# Reading a nanobody interface, edit by edit

The target is the UPF0102 protein HRM2_30940 from Desulfobacteraceae. The binding site combines a helical surface with a neighboring stretch of strand and loop, and the binder is a nanobody of 125 residues.

Target sequence: MENQKQRLGRLAEDAAQAFLENQGFTIVERNYRTRVAEIDIVAKEAETLVFVEVKARGAFSRGGPREAVSLAKQQKIILGARFFLMERGLVDVRVRFDVVAVYEENNAFRIELIRNAFQTD

Starting nanobody: QVQLQESGGGLVQPGGSLRLSCAASGFRPSISAMGWFRQAPGKEREFVAASNLSDGSTNYADSVKGRFTISTDNAKNTVYLQMNSLNSGDTAVYYCAAGIVIYPSGKLAFAFQYWGQGTQVTVSS

The two are predicted to dock like this:
């Protein structure tokens, strides 16, 4: 049985995907994993490859999804993106790192796309 | 460019009623849901009510069930919130929202991405 926290996370990722598709993104891959990183959604907006972190909050969560992605998590996502690009032989591709903030209440989601939420140095 | 504009807020005594309106312009064909959220001072924005624009089905927060009614006029791209039996807990800024219907795990839900500026509702004696 899926516990409530796992269910909220899965529902939030499904909602984020549906939201991004409505905004004209094409979903390339969900839950991309390497030994060192996990990326929630890999998508394209026009010619830009977008690596998306989904942050979810329910009624019982501490903090809000607008809280910044930690520096450690940012580094892991950036590393995962580099592995993704290498694995597929992609060069000279525009990349961006976005956050989709998802607040769930009573089977409704308030969704916010934070474009360019963090960048490589 | 979806634009949402709320109206109808104001001051009302406990037990009273108000009707909020939200006019939408720039409506995109992919929009399939409209709804209302509210935010009291110092609190997070919370869901109030939603309507599925394709079949007219509705969903309400438990705290407003039986007192509030959401309705739509699709010819005018307008959603309404009839608020009856108001109490002090209903004091908040009310935000109109538009978005889409989704089915996570086969269960109907609403994902809202467009927001109005809000209208103040104050319930005081």
């Amino acid at each position: 049985m899926e516990n409530q926290k796992q269910r909220l996370g899965r529902l939030a990722e499904d909602a984020a995907q549906a939201f991004l598709e409505n905004q004209g993104f094409t979903i390339v891959e969900r839950n991309y994993r390497t030994r060192v990183a996990e990326i929630d959604i890999v998508a394209k907006e026009a010619e830009t490859l977008v690596f998306v972190e989904v942050k979810a909050r329910g009624a019982f969560s501490r903090g809000g999804p607008r809280e910044a992605v930690s520096l450690a998590k940012q580094q892991k996502i950036i590393l995962g993106a580099r592995f993704f690009l290498m694995e597929r032989g992609l060069v000279d591709v525009r990349v961006r790192f976005d956050v989709v903030a998802v607040y769930e209440e009573n089977n409704a989601f308030r969704i916010e796309l934070i474009r360019n939420a963090f960048q490589t140095d | 460019q979806v634009q949402l504009q709320e109206s109808g807020g104001g001051l009302v005594q406990p037990g009273g009623s108000l009707r909020l309106s939200c006019a939408a312009s720039g409506f995109r064909p992919s929009i399939s849901a409209m709804g209302w959220f509210r935010q009291a001072p110092g609190k997070e924005r919370e869901f109030v009510a939603a309507s599925n624009l394709s079949d007219g089905s509705t969903n309400y927060a438990d705290s407003v069930k039986g007192r509030f009614t959401i309705s739509t006029d699709n010819a005018k791209n307008t959603v309404y919130l009839q608020m009856n039996s108001l109490n002090s807990g209903d004091t908040a800024v009310y935000y109109c929202a538009a978005g889409i219907v989704i089915y996570p795990s086969g269960k109907l839900a609403f994902a809202f991405q467009y927001w109005g500026q809000g209208t103040q509702v104050t319930v005081s004696s």

Every structure and binding effect described here is a computational prediction, not a measurement. Residues are numbered sequentially along each chain, without an antibody numbering scheme.

The starting nanobody is predicted to bind mainly through its CDR3 loop. Its Ile100, Ile102 and Pro104 lie against the target's helical surface, while its Phe110 and Phe112 form backbone hydrogen bonds along the target's strand. Each candidate edits the baseline, the best design so far, and is compared with it. The starting nanobody is the first baseline.

## 1. A109D

With A109D, predicted binding suffers. The binder's Ala109, in CDR3, rests against the target's Phe109, and the aspartate variant yields no reliable bound structure. Placing a carboxylate against an aromatic ring probably costs it water without offering a partner in return. The edit is dropped.

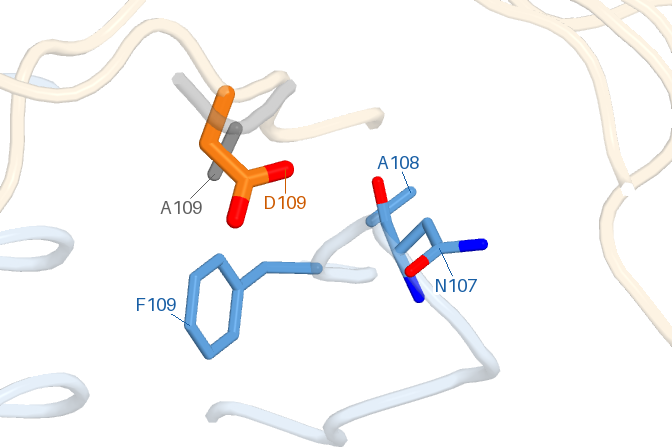
A109D near the target's Asn107, Ala108 and Phe109, with the old side chain in gray, the new one in orange and target residues in blue. Only one of the repeated predictions is pictured each time, with dashes for its possible hydrogen bonds; the text goes by what most predictions agree on, which may be fewer bonds.

## 2. P104H

For P104H, computed affinity declines from the baseline. The binder's Pro104 nestles against the target's Leu11 and Phe109, but with histidine the complex cannot be modelled confidently. Proline offers a compact nonpolar ring and restrains the backbone, and a larger, more polar residue may upset both roles. Proline stays.

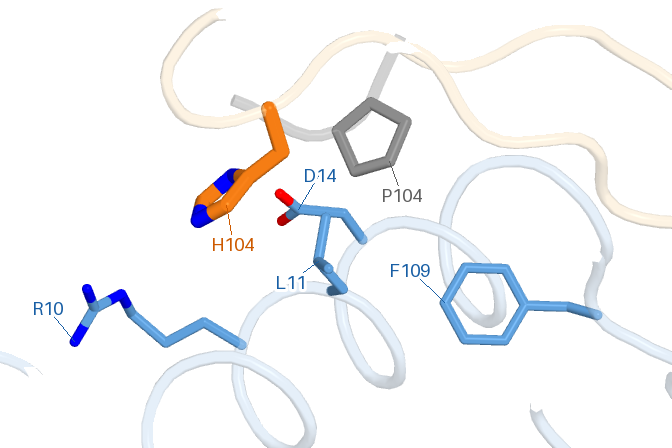
P104H beside the target's Arg10, Leu11, Asp14 and Phe109.

## 3. P104L and F110L

In simulations of the complex, the variant with P104L and F110L is predicted to bind less favorably than the baseline. It replaces both the proline on the target's Leu11 and the binder's Phe110, which touches the target's Ala108 and hydrogen bonds through its backbone to Asn107 and Phe109. No dependable pose emerges, and this candidate alone cannot apportion the blame. Neither edit is kept.

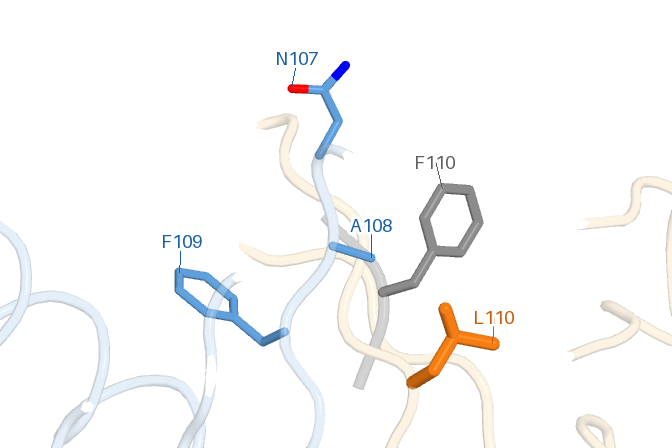
F110L beside the target's Asn107, Ala108 and Phe109.

## 4. F110G

The F110G variant is predicted to lose affinity, and its placement on the target is uncertain. Glycine can in principle make the same backbone hydrogen bonds as phenylalanine. However, it is much more flexible and a poor strand former, so it may fail to hold this segment in position. The baseline stands.

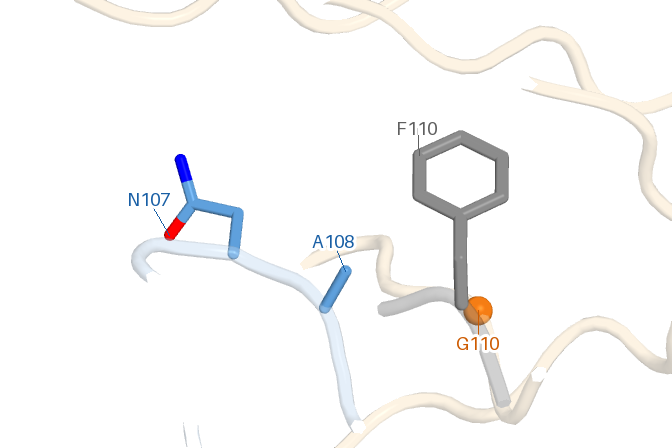
F110G near the target's Asn107 and Ala108.

## 5. R28N and F110L

With R28N and F110L in place, the binder is expected to roughly match the baseline. Position 28, in CDR1, has no lasting target contact as either residue. The binder's Leu110 gives up the contact with the target's Ala108 but preserves the backbone bonds to Asn107 and Phe109. Elsewhere, the binder's Asn59 bonds to the backbone of the target's Asn106, and its Pro104 meets the target's Asp14.

Leucine thus seems tolerable at 110, which points to P104L as the likelier problem in candidate 3. These edits are not adopted.

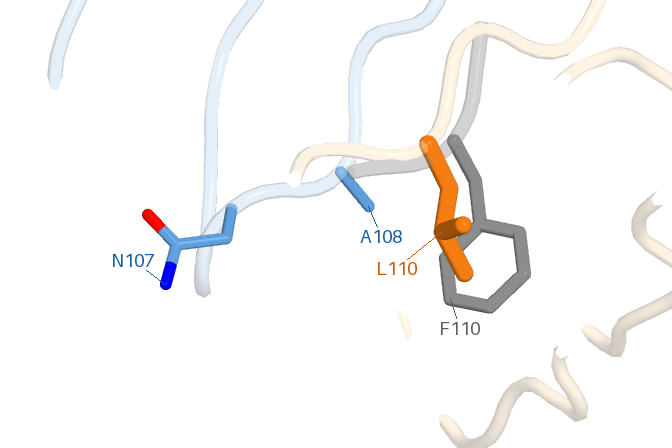
F110L next to the target's Asn107 and Ala108.

## 6. Y114F

With Y114F, predicted binding is essentially unaffected. The binder's Tyr114, at the end of CDR3, only grazes the target's Gln23, and phenylalanine makes no persistent contact. The binder's Lys107 also comes near the target's similarly charged Arg7. The hydroxyl appears to contribute little in this baseline, which is retained.

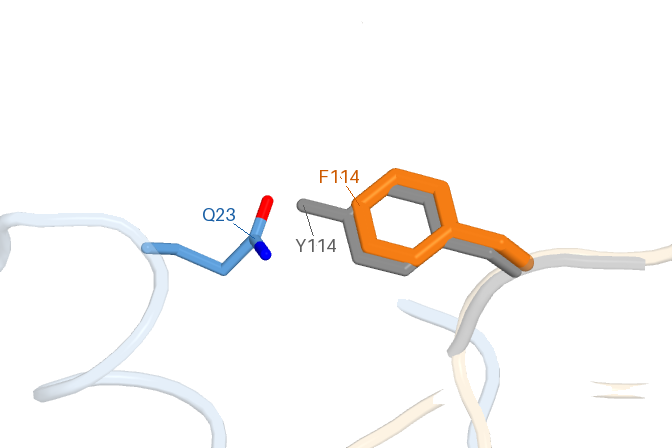
Y114F near the target's Gln23.

## 7. S105Y

For S105Y, computed affinity falls below the baseline. The binder's Ser105, in CDR3, hydrogen bonds to the target's Arg10, whereas tyrosine leaves no convincing pose. Both residues carry a hydroxyl, but tyrosine holds it at the far end of a bulky ring, probably out of position for this arginine. The edit is discarded.

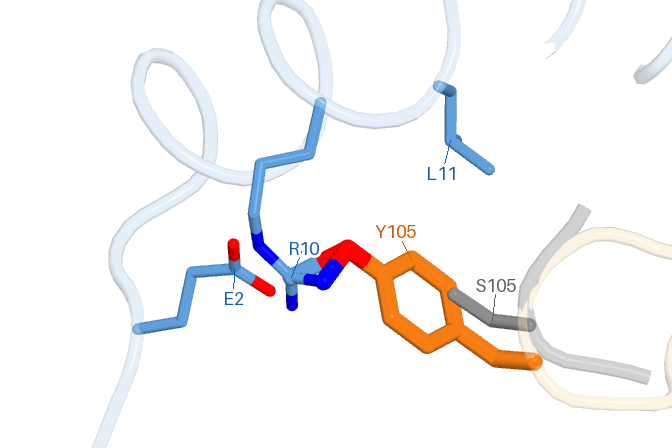
S105Y with the target's Glu2, Arg10 and Leu11.

## 8. S105D

In the modelled complex, the S105D variant binds more favorably than the baseline. Serine's hydrogen bond to the target's Arg10 gives way to salt bridges with both Arg7 and Arg10. Aspartate is short and negatively charged, which plausibly suits this positive patch of helix.

Other contacts shift too. The binder's Phe37 picks up the target's Arg110, while its Gln113 loses a hydrogen bond to the target's Asn22. S105D enters the baseline.

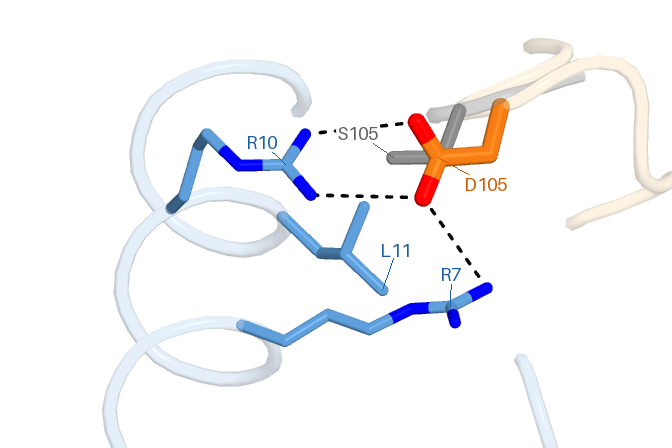
S105D with the target's Arg7, Arg10 and Leu11.

## 9. F112L

The F112L variant loses affinity in the prediction. The binder's Phe112 pairs its backbone with the target's Phe109 and Ile111, and no trustworthy pose is found with leucine. Backbone bonds alone do not explain this, since leucine has the same backbone atoms. The aromatic ring may help seat the segment, and it stays.

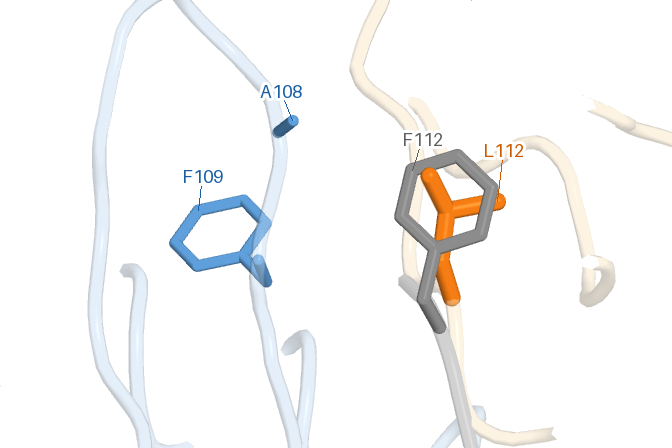
F112L beside the target's Ala108 and Phe109.

## 10. L108V

With L108V in place, the binder is predicted to underperform the baseline. Either residue at this CDR3 position merely brushes the target's Asn107. The binder's Gln113 gains a hydrogen bond to the target's Gln23, and its Phe37 loses contact with the target's Arg110. These changes give no clear explanation, though valine's branching near the backbone could alter the loop's shape. Leucine is retained.

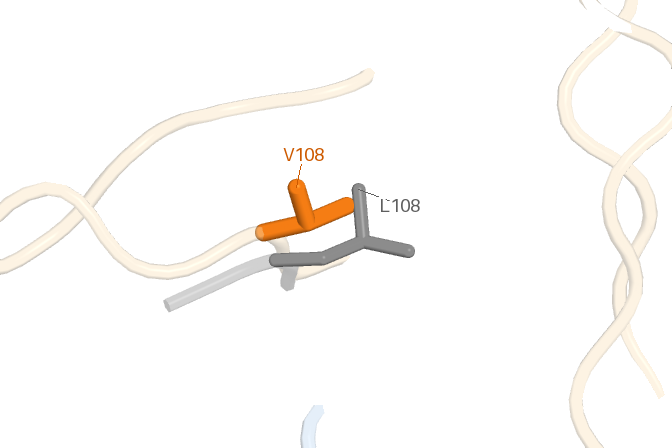
L108V, with no target residue close enough to be drawn.

## 11. D105V

With D105V, computed binding weakens. The binder's Asp105 forms salt bridges to the target's Arg7 and Arg10, and the valine variant has no well-defined pose. Valine is similar in size but offers neither a charge nor a side-chain hydrogen bond, suggesting that filling the space is not enough. Aspartate remains.

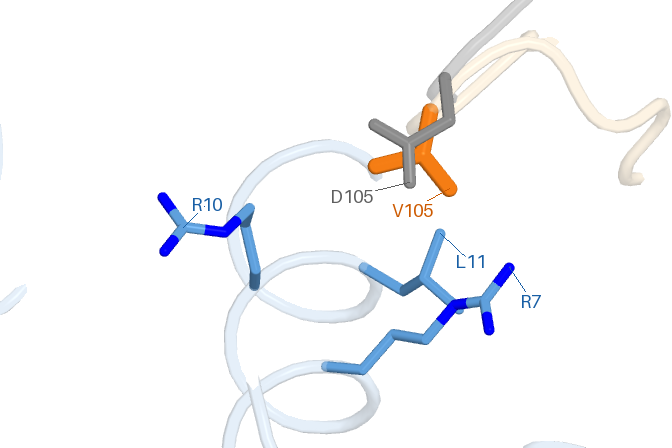
D105V with the target's Arg7, Arg10 and Leu11.

## 12. I102L

For I102L, predicted affinity drops from the baseline. The binder's Ile102 fits against the target's Ala15, Ala18 and Phe109, where helix and strand meet. With leucine, the bound arrangement becomes uncertain. Because the two residues are isomers, the likely issue is shape, with leucine branching one carbon farther out. The edit is dropped.

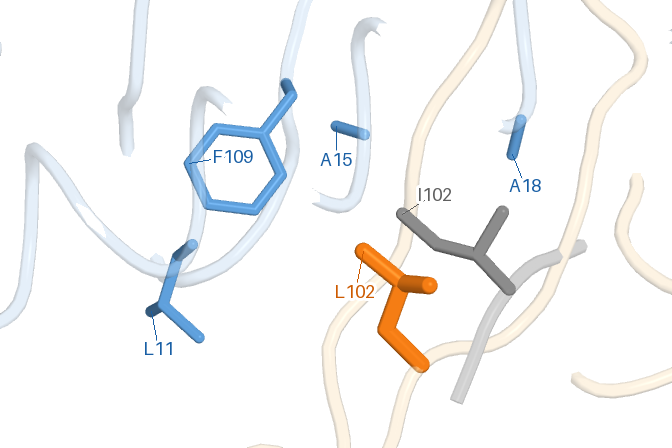
I102L among the target's Leu11, Ala15, Ala18 and Phe109.

## 13. Q113Y

In simulations, the Q113Y variant is predicted to bind far more favorably than the baseline. The binder's Gln113, in CDR3, lies against the target's Phe19. Tyrosine keeps that contact, reaches the target's Ile111 and hydrogen bonds to Asn22, which the binder's Pro29 now also touches. A broad ring with a polar tip seems well matched to a hydrophobic patch with a polar rim. Q113Y is carried forward.

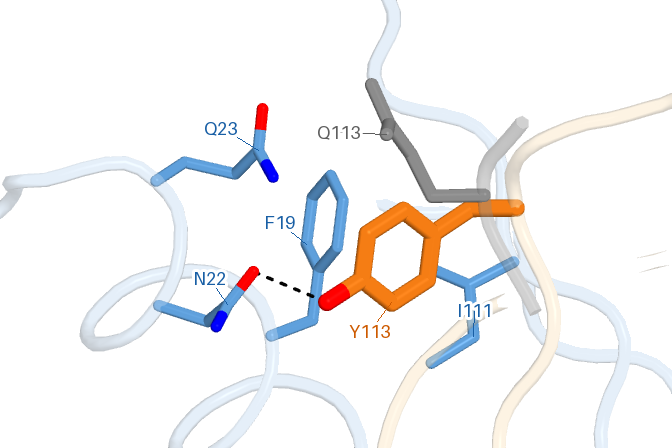
Q113Y among the target's Phe19, Asn22, Gln23 and Ile111.

## 14. A109L and A111L

The variant with A109L and A111L gains predicted affinity. The binder's residue 109 exchanges contact with the target's Asn107 for Ala108 while staying on Phe109. Its residue 111, which touches only the target's Ile111 as alanine, also reaches Ala15 and Phe109 as leucine.

The larger side chains probably cover more nonpolar surface. The framework shifts as well: around the target's Glu105, the binder's Phe37 gains contact, Phe47 loses it, and the like-charged Glu46 is no longer close. Neither edit can be credited separately, and both join the baseline.

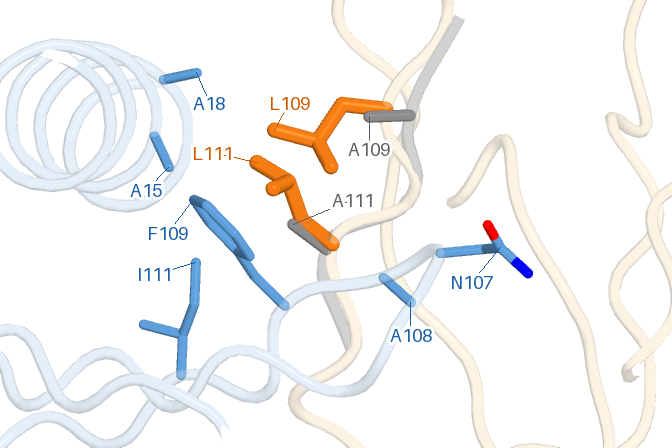
A109L and A111L with the target's Ala15, Ala18, Asn107, Ala108, Phe109 and Ile111.

## 15. D105G and F110L

With D105G and F110L in place, the binder is predicted to fall far short of the baseline. The binder's Asp105, by now bridging only to the target's Arg10, becomes a glycine with no stable contact. Its Leu110 makes backbone bonds to the target's Asn107 and Phe109, but both it and Leu109 lose contact with Ala108.

Since F110L appeared tolerable in candidate 5, the lost salt bridge is the likelier cause, although the baseline differs and neither edit is isolated here. Both are discarded.

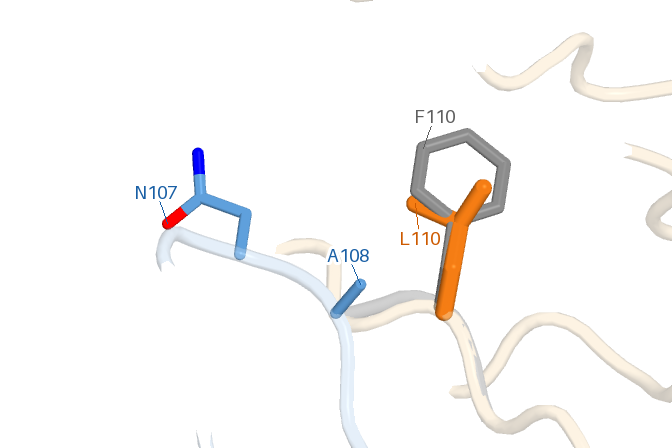
F110L alongside the target's Asn107 and Ala108.

## 16. F110Y

With F110Y, computed binding stays about the same. The binder's Tyr110 preserves the contact with the target's Ala108 and the backbone bond to Phe109, and adds packing and a backbone bond with Asn107. The binder's Phe47 also bonds to the target's Glu105 through backbone. The extra contacts bring no clear benefit, so phenylalanine stays.

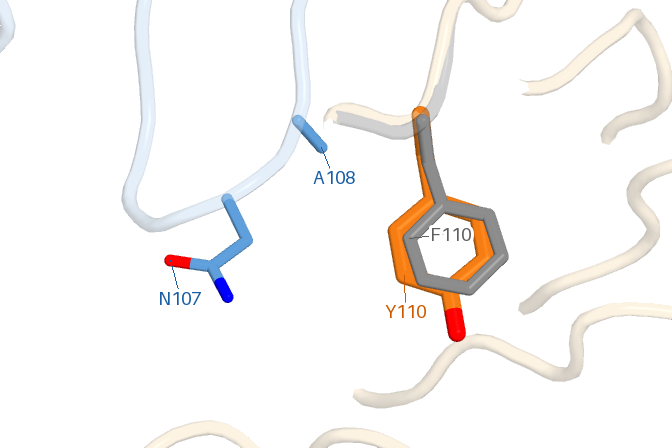
F110Y near the target's Asn107 and Ala108.

## The resulting design

The best design is candidate 14, which carries S105D, A109L, A111L and Q113Y. It is predicted to bind far better than the starting nanobody, and its interface is modelled with confidence.

Final nanobody: QVQLQESGGGLVQPGGSLRLSCAASGFRPSISAMGWFRQAPGKEREFVAASNLSDGSTNYADSVKGRFTISTDNAKNTVYLQMNSLNSGDTAVYYCAAGIVIYPDGKLLFLFYYWGQGTQVTVSS

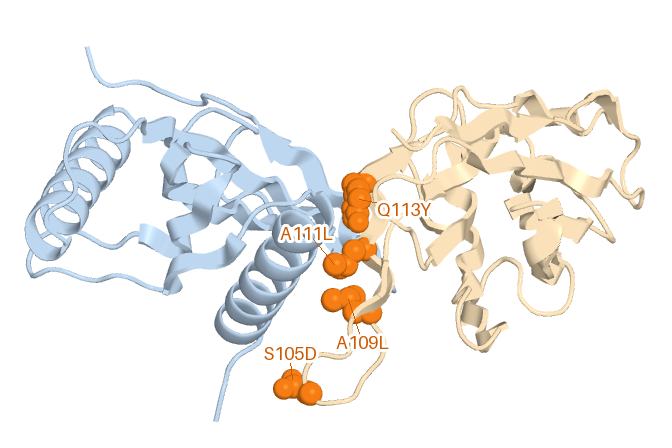
The whole final complex, with the target in pale blue, the binder in pale orange and the side chains that differ from the start as orange spheres.

## What this target wants

The predictions favor a CDR3 that pairs its backbone with the target's strand while covering the nonpolar surface between strand and helix. The binder's positions 110 and 112 carry that pairing. Phenylalanine is preferred to leucine at 112, while 110 accepts tyrosine and apparently leucine, but not glycine. Leucines at 109 and 111 are favored as a pair, lying over the target's Ala15, Ala108, Phe109 and Ile111.

Along the helix, the predictions favor tyrosine at the binder's position 113, against the target's Phe19 and Asn22, and aspartate at 105, facing the target's Arg10. They argue against a charge like aspartate's at 109, and against tyrosine, valine and probably glycine at 105. The binder's Ile102, Pro104 and Leu108 are best left as they are, since even replacing isoleucine with its isomer lowers predicted affinity.